# A nanobody against a butyrophilin-like protein

The target is butyrophilin subfamily 1 member A1-like, from Archelosauria.

Target sequence: MLDLDTANPWLIVSEDQKSVRRDDKQQDLPDNPERFDTDPCVLGCEGFSSGRHYWEVEVGDGKDWAVGVARESVRRKGESTFISDEGVWAVQRWGGQFQALTSPVTPLSMNWVPRRVGIYLDYDRGQVAFFDADNESLIFTFPLASFMRERIHPWLWVWNSPLSLCH

Starting nanobody, numbered sequentially along the chain: QVQLVESGGGLVQPGGSLRLSCAASGSIFLIVRMGWYRQAPGEQRESVASMFLGLIPRYADSVKGRFTISRDNAKNTVALQMNSLKPEDTAVYYCHAKIARIPDSEDYWGQGTQVTVSS

Backbone model:
């Protein structure tokens, strides 16, 4: 489920807290410390601190999005760069192009377009990997990550297309 | 580089049970899928059961409800509990693992173990 208290004010989270879209007007929301006030981001409610986890995000045919995981300490206020050195491990599509948000970013040469992205987290081993959920093809796997003993949350960056948590 | 070591198998009467085990060793970053295929004489090799990322099982229709795949997280091991065995389950069972690589994942196979269900 998506954490309403973290959602950027331009985002509308569905009643079941599984879907999010960007609106053409800013929502009247509190400016609490955990809310992204600039970037169109939202976190998942569950923060992982051990074990292996897998979930899927429906990205549809959207040309601009990012999905992954973030440390609980990820920057909430002001503009940020979301890459692995800053505590975000994600794959993005921007202008129809795919990138892994490594430090520095890694372009991905993909000859297909996933409609559903699977996210795999092995906290204990520091593994983060991404799959096309429909055919189980590997999109990208990060080098071993340092989570710095923080909780790790699902992380979504939303632009012109809605994103939905599945599984 | 990567080795799959199988154990289990053998001869059992119809209705009996066997447990197969397979351990992956070597330089393994991420196992995408691991499980078993089987091949009877004169037949093509077919998928039996496997685990995606060690989390999500998949079964052939012919074994659903009778076979259970499980993972031992500590050892990169999967096990196949085979209950209510039938003569048509007679085959060589091969452990299979798909290991994450870029650009393409790699498939590894065990040497196979014979399962014979006969009265």
């Amino acid at each position: 489920m998506l954490d309403l208290d973290t959602a950027n004010p331009w985002l509308i989270v569905s009643e079941d807290q599984k879907s999010v879209r960007r609106d053409d007007k800013q929502q009247d929301l509190p400016d609490n410390p955990e809310r992204f006030d600039t970037d169109p981001c939202v976190l998942g409610c569950e923060g992982f601190s051990s074990g292996r986890h897998y979930w899927e995000v429906e990205v549809g045919d959207g040309k601009d999005w990012a999905v992954g995981v973030a440390r609980e300490s990820v920057r909430r206020k002001g503009e940020s760069t979301f890459i692995s050195d800053e505590g975000v491990w994600a794959v993005q599509r921007w202008g129809g192009q795919f990138q892994a948000l490594t430090s520095p970013v890694t372009p991905l040469s993909m000859n297909w377009v996933p409609r559903r992205v699977g996210i795999y987290l092995d906290y204990d081993r520091g593994q983060v990997a991404f799959f096309d959920a429909d055919n189980e093809s590997l999109i990208f796997t990060f080098p071993l990550a340092s989570f710095m003993r923080e909780r790790i949350h699902p992380w979504l960056w939303v632009w012109n297309s809605p994103l939905s948590l599945c599984h | 580089q990567v080795q799959l070591v199988e154990s289990g198998g053998g001869l059992v009467q119809p209705g009996g049970s066997l447990r197969l085990s397979c351990a992956a060793s070597g330089s393994i970053f991420l196992i995408v899928r691991m499980g078993w295929y089987r091949q009877a004489p004169g037949e093509q090799r077919e998928s039996v059961a496997s685990m995606f990322l060690g989390l999500i099982p998949r079964y052939a229709d012919s074994v659903k409800g009778r076979f259970t795949i499980s993972r031992d997280n500590a050892k990169n091991t999967v096990a196949l509990q085979m209950n209510s065995l039938k003569p048509e389950d007679t085959a060589v069972y091969y452990c299979h693992a798909k290991i994450a690589r870029i650009p393409d994942s790699e498939d590894y196979w065990g040497q196979g173990t014979q399962v014979t269900v006969s009265s």

All structures here are computed, and every binding outcome is a prediction drawn from them rather than a measurement.

## CDR1 and the target's strands

The first design has methionine in place of Leu30, lysine in place of Arg33, isoleucine in place of Leu55 and alanine in place of Arg101. Its predicted binding resembles that of the starting nanobody. In CDR1, Met30 keeps the contact with target Tyr120 and adds Ala129, while Lys33 preserves the salt bridge to target Glu136. Ile55 in CDR2 loses target Tyr120, and Ala101 in CDR3 gives up a faint touch on target Leu138. Small gains and losses may cancel. Only predicted improvements are carried forward, so the start stands.

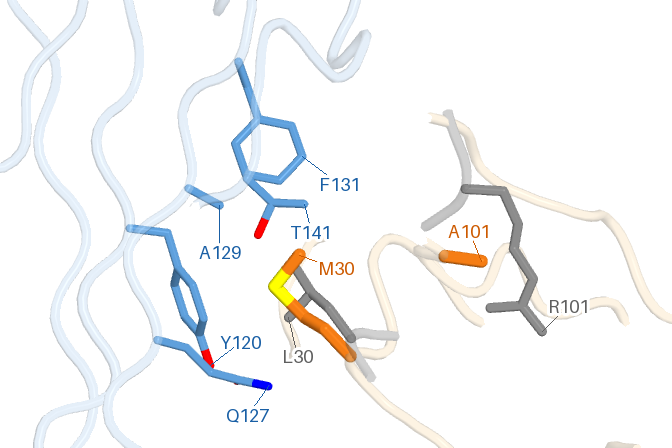
Methionine in place of Leu30 and alanine in place of Arg101, with target Tyr120 and Ala129; old side chains are gray, new ones orange and target residues blue. In every panel, a dashed line is a polar contact in that particular model; the description keeps to bonds found in a majority of the models.

A design with phenylalanine in place of Leu30 and arginine in place of Lys98 is set against the start, and its predicted binding is inferior. Phe30 spreads across target Tyr120, Ala129 and Phe131, while position 98 in CDR3 makes no lasting contact either way. However, binder Phe29 loses its backbone hydrogen bond to target Gln127, and binder Phe52 loses target Phe131. The larger ring may unsettle its neighbors here.

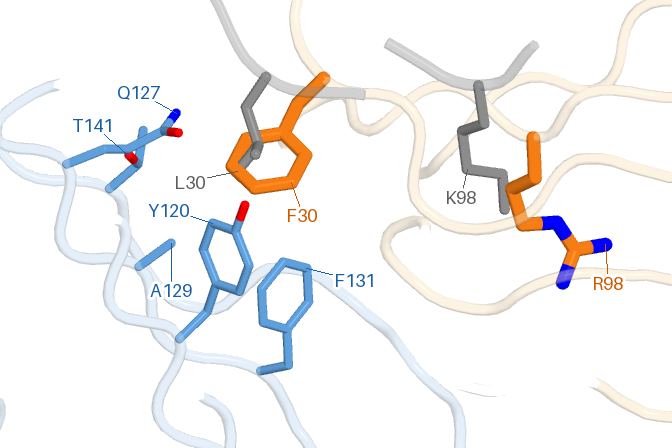
Phenylalanine in place of Leu30 and arginine in place of Lys98, with target Tyr120, Ala129 and Phe131.

Next come serine in place of Phe29 and arginine in place of Leu55. This binder is predicted to bind more weakly than the start. Ser29 keeps the backbone hydrogen bond but loses the ring's packing against target Gln127, Thr141 and Leu144. Arg55 trades target Tyr120 for a hydrogen bond to the backbone of target Arg52, probably poor compensation for the lost nonpolar contact.

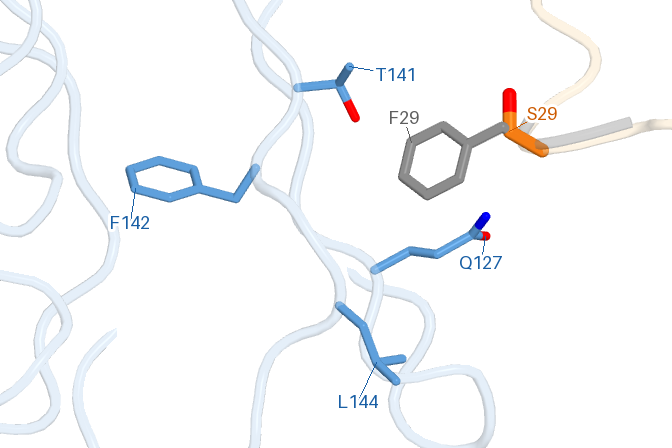
Serine in place of Phe29, with target Gln127, Thr141 and Leu144.

## CDR2 and the aromatic patch

With lysine in place of Leu53, threonine in place of Gly54, asparagine in place of Ile56 and asparagine in place of Ser105, predicted binding weakens sharply. No reliable complex emerges. Leu53 normally rests against target Tyr54, Tyr120 and Phe131, and Ile56 against target Tyr54 and His167. Polar side chains plausibly suit this aromatic patch poorly, though no single mutation can be blamed.

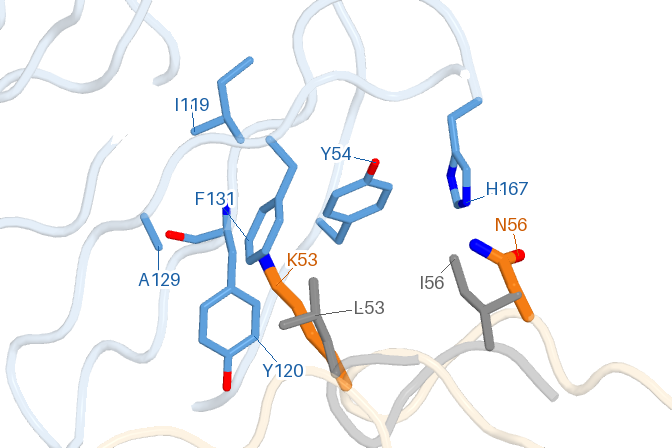
Lysine in place of Leu53 and asparagine in place of Ile56, laid onto the earlier pose with target Tyr54, Tyr120 and His167.

Within the binder, glutamate in place of Leu53 greatly decreases predicted affinity. This mutation alone leaves the binding position uncertain. Burying a carboxylate among the target's aromatic rings would strip away its water without supplying a countercharge.

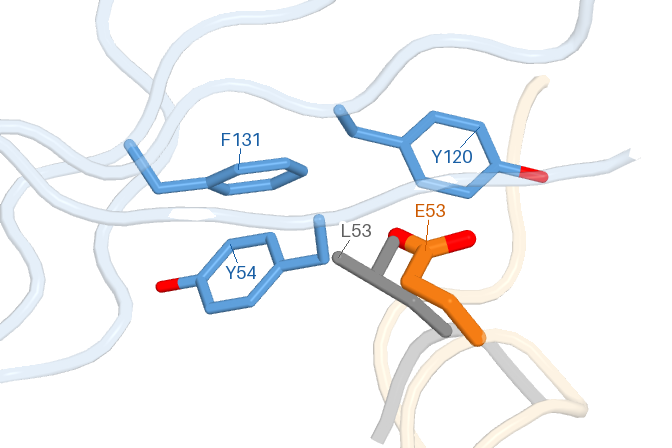
Glutamate in place of Leu53, with target Tyr54, Tyr120 and Phe131.

Relative to the start, phenylalanine in place of Val32 and tyrosine in place of Phe52 make a far poorer predicted binder, with no dependable placement. Both original residues lean on target Phe131, and Phe52 also meets target Tyr54 and Glu136. Enlarging both may overcrowd that space.

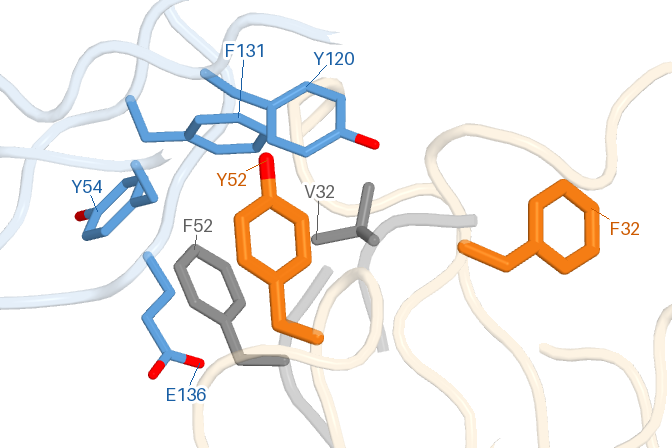
Phenylalanine in place of Val32 and tyrosine in place of Phe52, laid onto the earlier pose with target Tyr54, Phe131 and Glu136.

## Where CDR2 and CDR3 meet the target

Predicted binding with leucine in place of Phe52 and asparagine in place of Pro103 surpasses that of the start. Leu52 retains only target Tyr54. Where proline made no steady contact, Asn103 hydrogen-bonds to the backbone of target Ser109, rests against Asn111 and pairs backbone to backbone with Leu138. Unlike proline, asparagine has a backbone NH to donate, which may help, though neither mutation is tested alone. This becomes the best design so far.

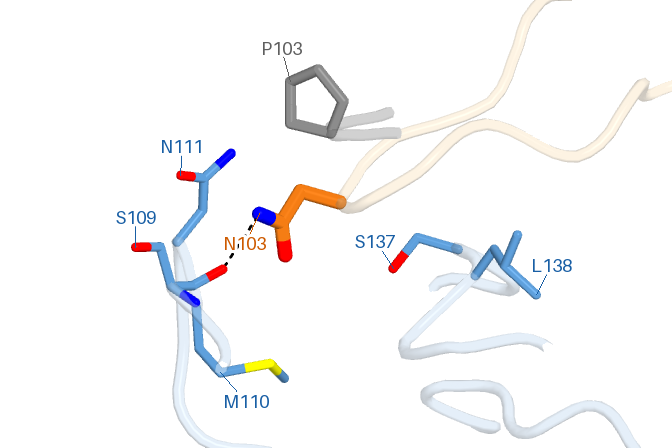
Asparagine in place of Pro103, with the old binder laid onto the new pose beside target Ser109, Asn111 and Leu138.

Valine in place of Leu53 and lysine in place of Asn103 are compared with the best design so far, and predicted binding is far inferior. No convincing arrangement appears. Valine may be too short for the aromatic patch, and lysine may not reproduce asparagine's hydrogen bond to the target's Ser109 loop.

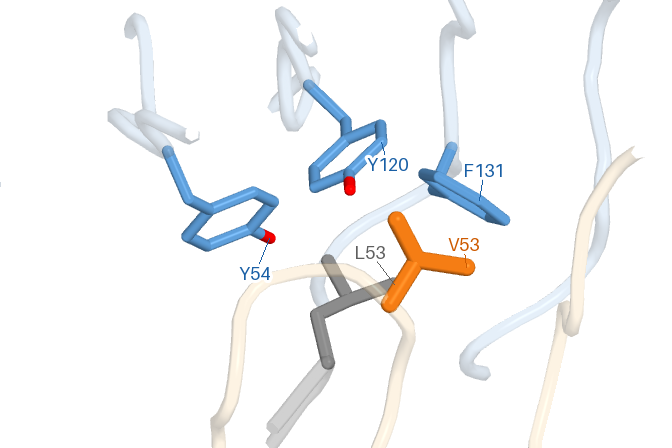
Valine in place of Leu53, with target Tyr54, Tyr120 and Phe131.

The next design carries asparagine in place of Leu53 and threonine in place of Ser105. It is expected to bind much more weakly, and its position is unresolved. Ser105 only grazed target Glu136, so the likelier cause is a polar amide facing the rings that leucine covered.

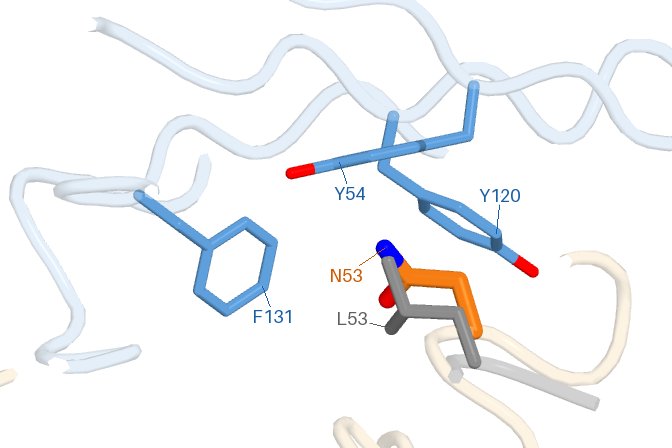
Asparagine in place of Leu53, with target Tyr54, Tyr120 and Phe131.

The predicted consequence of phenylalanine in place of Leu53 and asparagine in place of Ala100 is weakened binding. Phe53 keeps leucine's aromatic partners and its backbone hydrogen bond to target Arg52, and Asn100 gains a hydrogen bond to target Thr141. But binder Leu55 loses target Tyr120, and binder Lys98 loses the salt bridge it had formed with target Glu136. Either larger side chain could be displacing these neighbors.

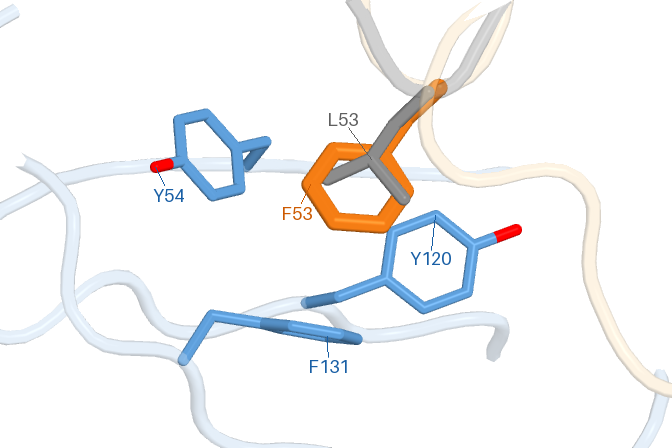
Phenylalanine in place of Leu53, with target Tyr54, Tyr120 and Phe131.

Together, isoleucine in place of Phe29, methionine in place of Leu30, leucine in place of Gly54 and serine in place of Asn103 greatly decrease predicted affinity. Met30 holds on to target Phe131, and Leu54 adds a backbone hydrogen bond to target Arg52. Yet Ile29 loses target Leu138 and Thr141, while Ser103 loses asparagine's hydrogen bonds and merely brushes Leu138. Loosening both CDR1 and CDR3 probably outweighs the gain.

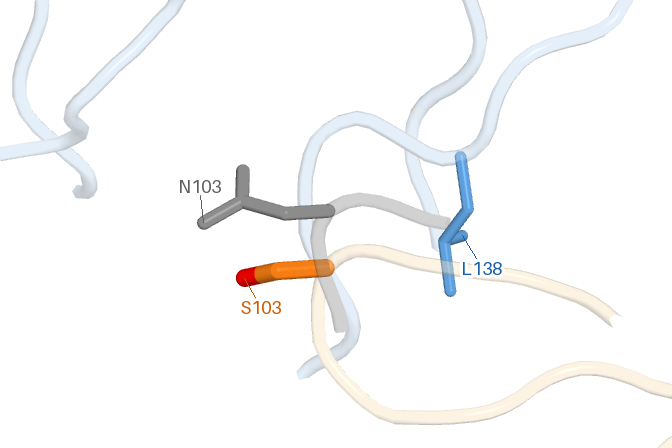
Serine in place of Asn103, with the old binder laid onto the new pose beside target Leu138.

Relative to the best design so far, glutamate in place of Leu52, arginine in place of Leu53, leucine in place of Arg101 and glutamate in place of Asp104 make a far poorer predicted binder. It finds no trustworthy fit. Charges replace the leucines against target Tyr54, a plausible cause, although the CDR3 mutations near target Leu138 may contribute.

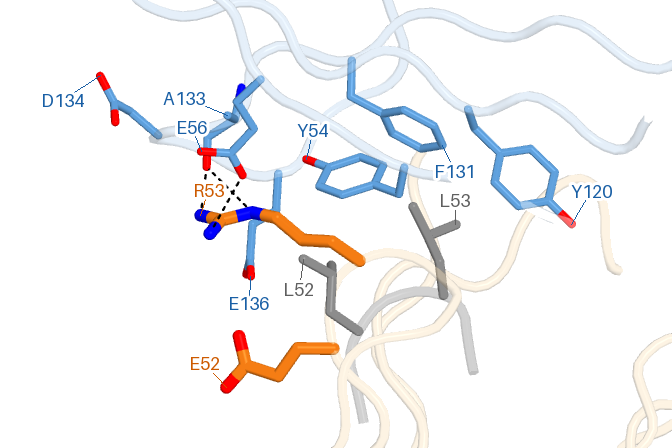
Glutamate in place of Leu52 and arginine in place of Leu53, with target Tyr54, Tyr120 and Phe131.

## Around target Glu136 and the edges of the patch

With arginine in place of Lys98 alone, predicted binding resembles that of the best design so far. Arginine keeps the salt bridge to target Glu136 and adds some packing against it. Either positive side chain seems to serve, and lysine stays.

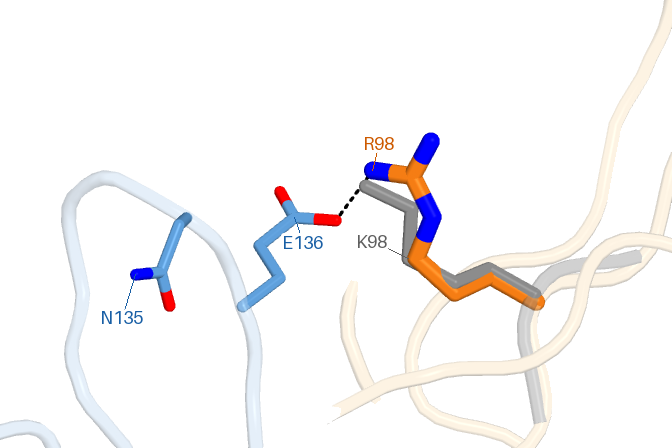
Arginine in place of Lys98, with target Asn135 and Glu136.

Tryptophan in place of Leu55 and glutamine in place of Ile102 are tested together, and computed binding proves far inferior. The complex cannot be modeled with confidence. Leu55 nestles against target Arg52, His53 and Tyr120, where tryptophan may be too bulky, while glutamine removes a hydrophobic partner for target Leu138.

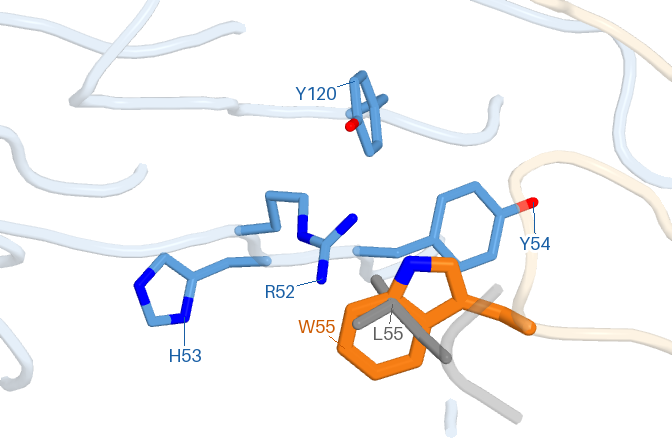
Tryptophan in place of Leu55, with target Arg52, His53 and Tyr120.

Another design has asparagine in place of Phe29, lysine in place of Arg33, isoleucine in place of Gly54 and valine in place of Arg101. It is predicted to bind far more weakly, with no settled orientation. Asparagine removes the ring lying against target Leu138 and Thr141, and the branched residues may strain the backbone near target Arg52 and Leu138. Lys33 kept its salt bridge earlier, making it a less likely cause.

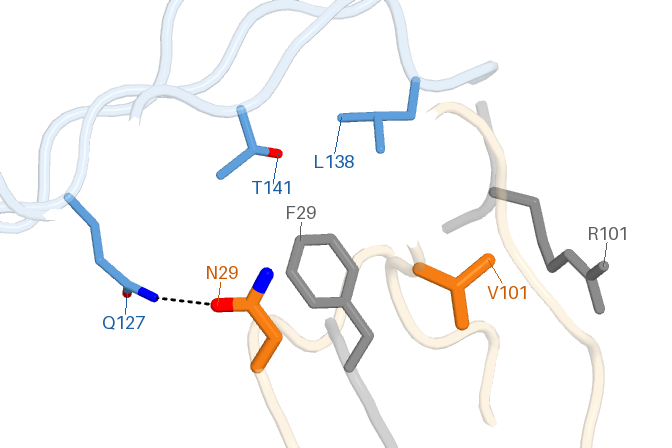
Asparagine in place of Phe29 and valine in place of Arg101, with target Gln127, Leu138 and Thr141.

## The CDR3 and CDR1 loops

With lysine in place of Arg101, the predicted consequence is strengthened binding. Arg101 made a backbone hydrogen bond with target Leu138, whereas Lys101 only skims that residue, so the contacts do not explain the gain. This becomes the best design so far.

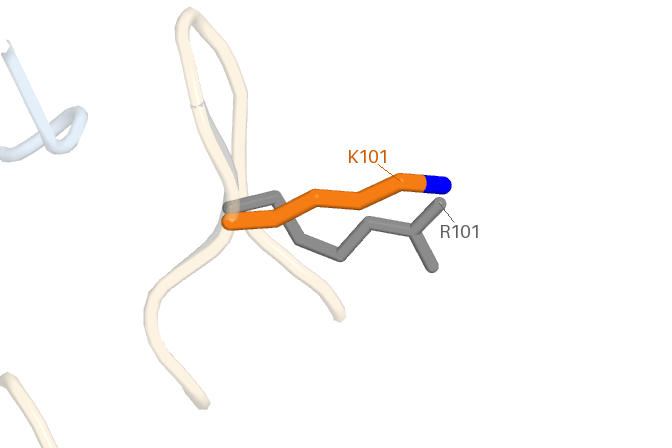
Lysine in place of Arg101, with no target residue close enough to draw.

Leucine in place of Ile28, phenylalanine in place of Leu30, leucine in place of Ile31 and aspartate in place of Arg58 together increase predicted affinity, and all are kept. Leu30 reached only target Phe131, while Phe30 also covers Tyr120, Gln127 and Ala129. The other mutated residues make no steady contact. Binder Ala100 also gains target Phe131 and Ser137. The broader ring is an appealing explanation, but it appeared earlier in a weaker predicted binder, so any benefit probably depends on its surroundings.

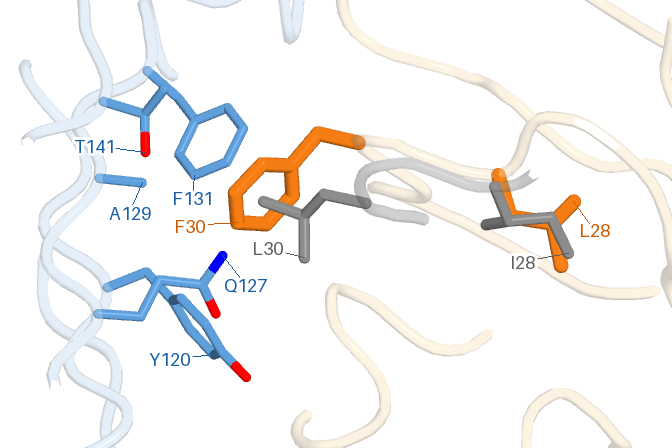
Phenylalanine in place of Leu30 and leucine in place of Ile28, with target Tyr120, Gln127, Ala129 and Phe131.

## What this target wants from a binder

That design is the best overall, predicted to bind far better than the start through a confidently modeled interface. It carries Leu28, Phe30, Leu31, Leu52, Asp58, Lys101 and Asn103.

Final sequence: QVQLVESGGGLVQPGGSLRLSCAASGSLFFLVRMGWYRQAPGEQRESVASMLLGLIPDYADSVKGRFTISRDNAKNTVALQMNSLKPEDTAVYYCHAKIAKINDSEDYWGQGTQVTVSS

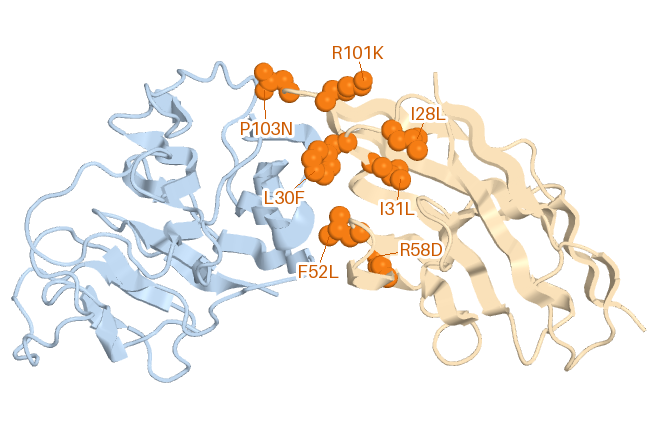
The final complex, with the target pale blue, the binder pale orange and side chains that differ from the start as orange spheres.

The predictions favor hydrophobic cover for the target's Tyr54, Tyr120 and Phe131. Binder Leu53 is central, supported by Val32, Leu52, Leu55, Ile56 and, in the final setting, Phe30. Every design that replaces Leu53 or Phe29 fares worse, although most carry other mutations too.

The models also favor positive side chains at binder positions 33 and 98, facing target Glu136. In CDR3, they favor a small Ala100, lysine at 101, a hydrophobic Ile102 against target Leu138, and Asn103 hydrogen-bonding to the backbone of Leu138 and the Ser109 loop.

The predictions argue against charged or polar side chains on the aromatic patch, above all at binder position 53. More tentatively, they argue against replacing the binder's Gly54 or adding bulk at its positions 32, 52 and 55.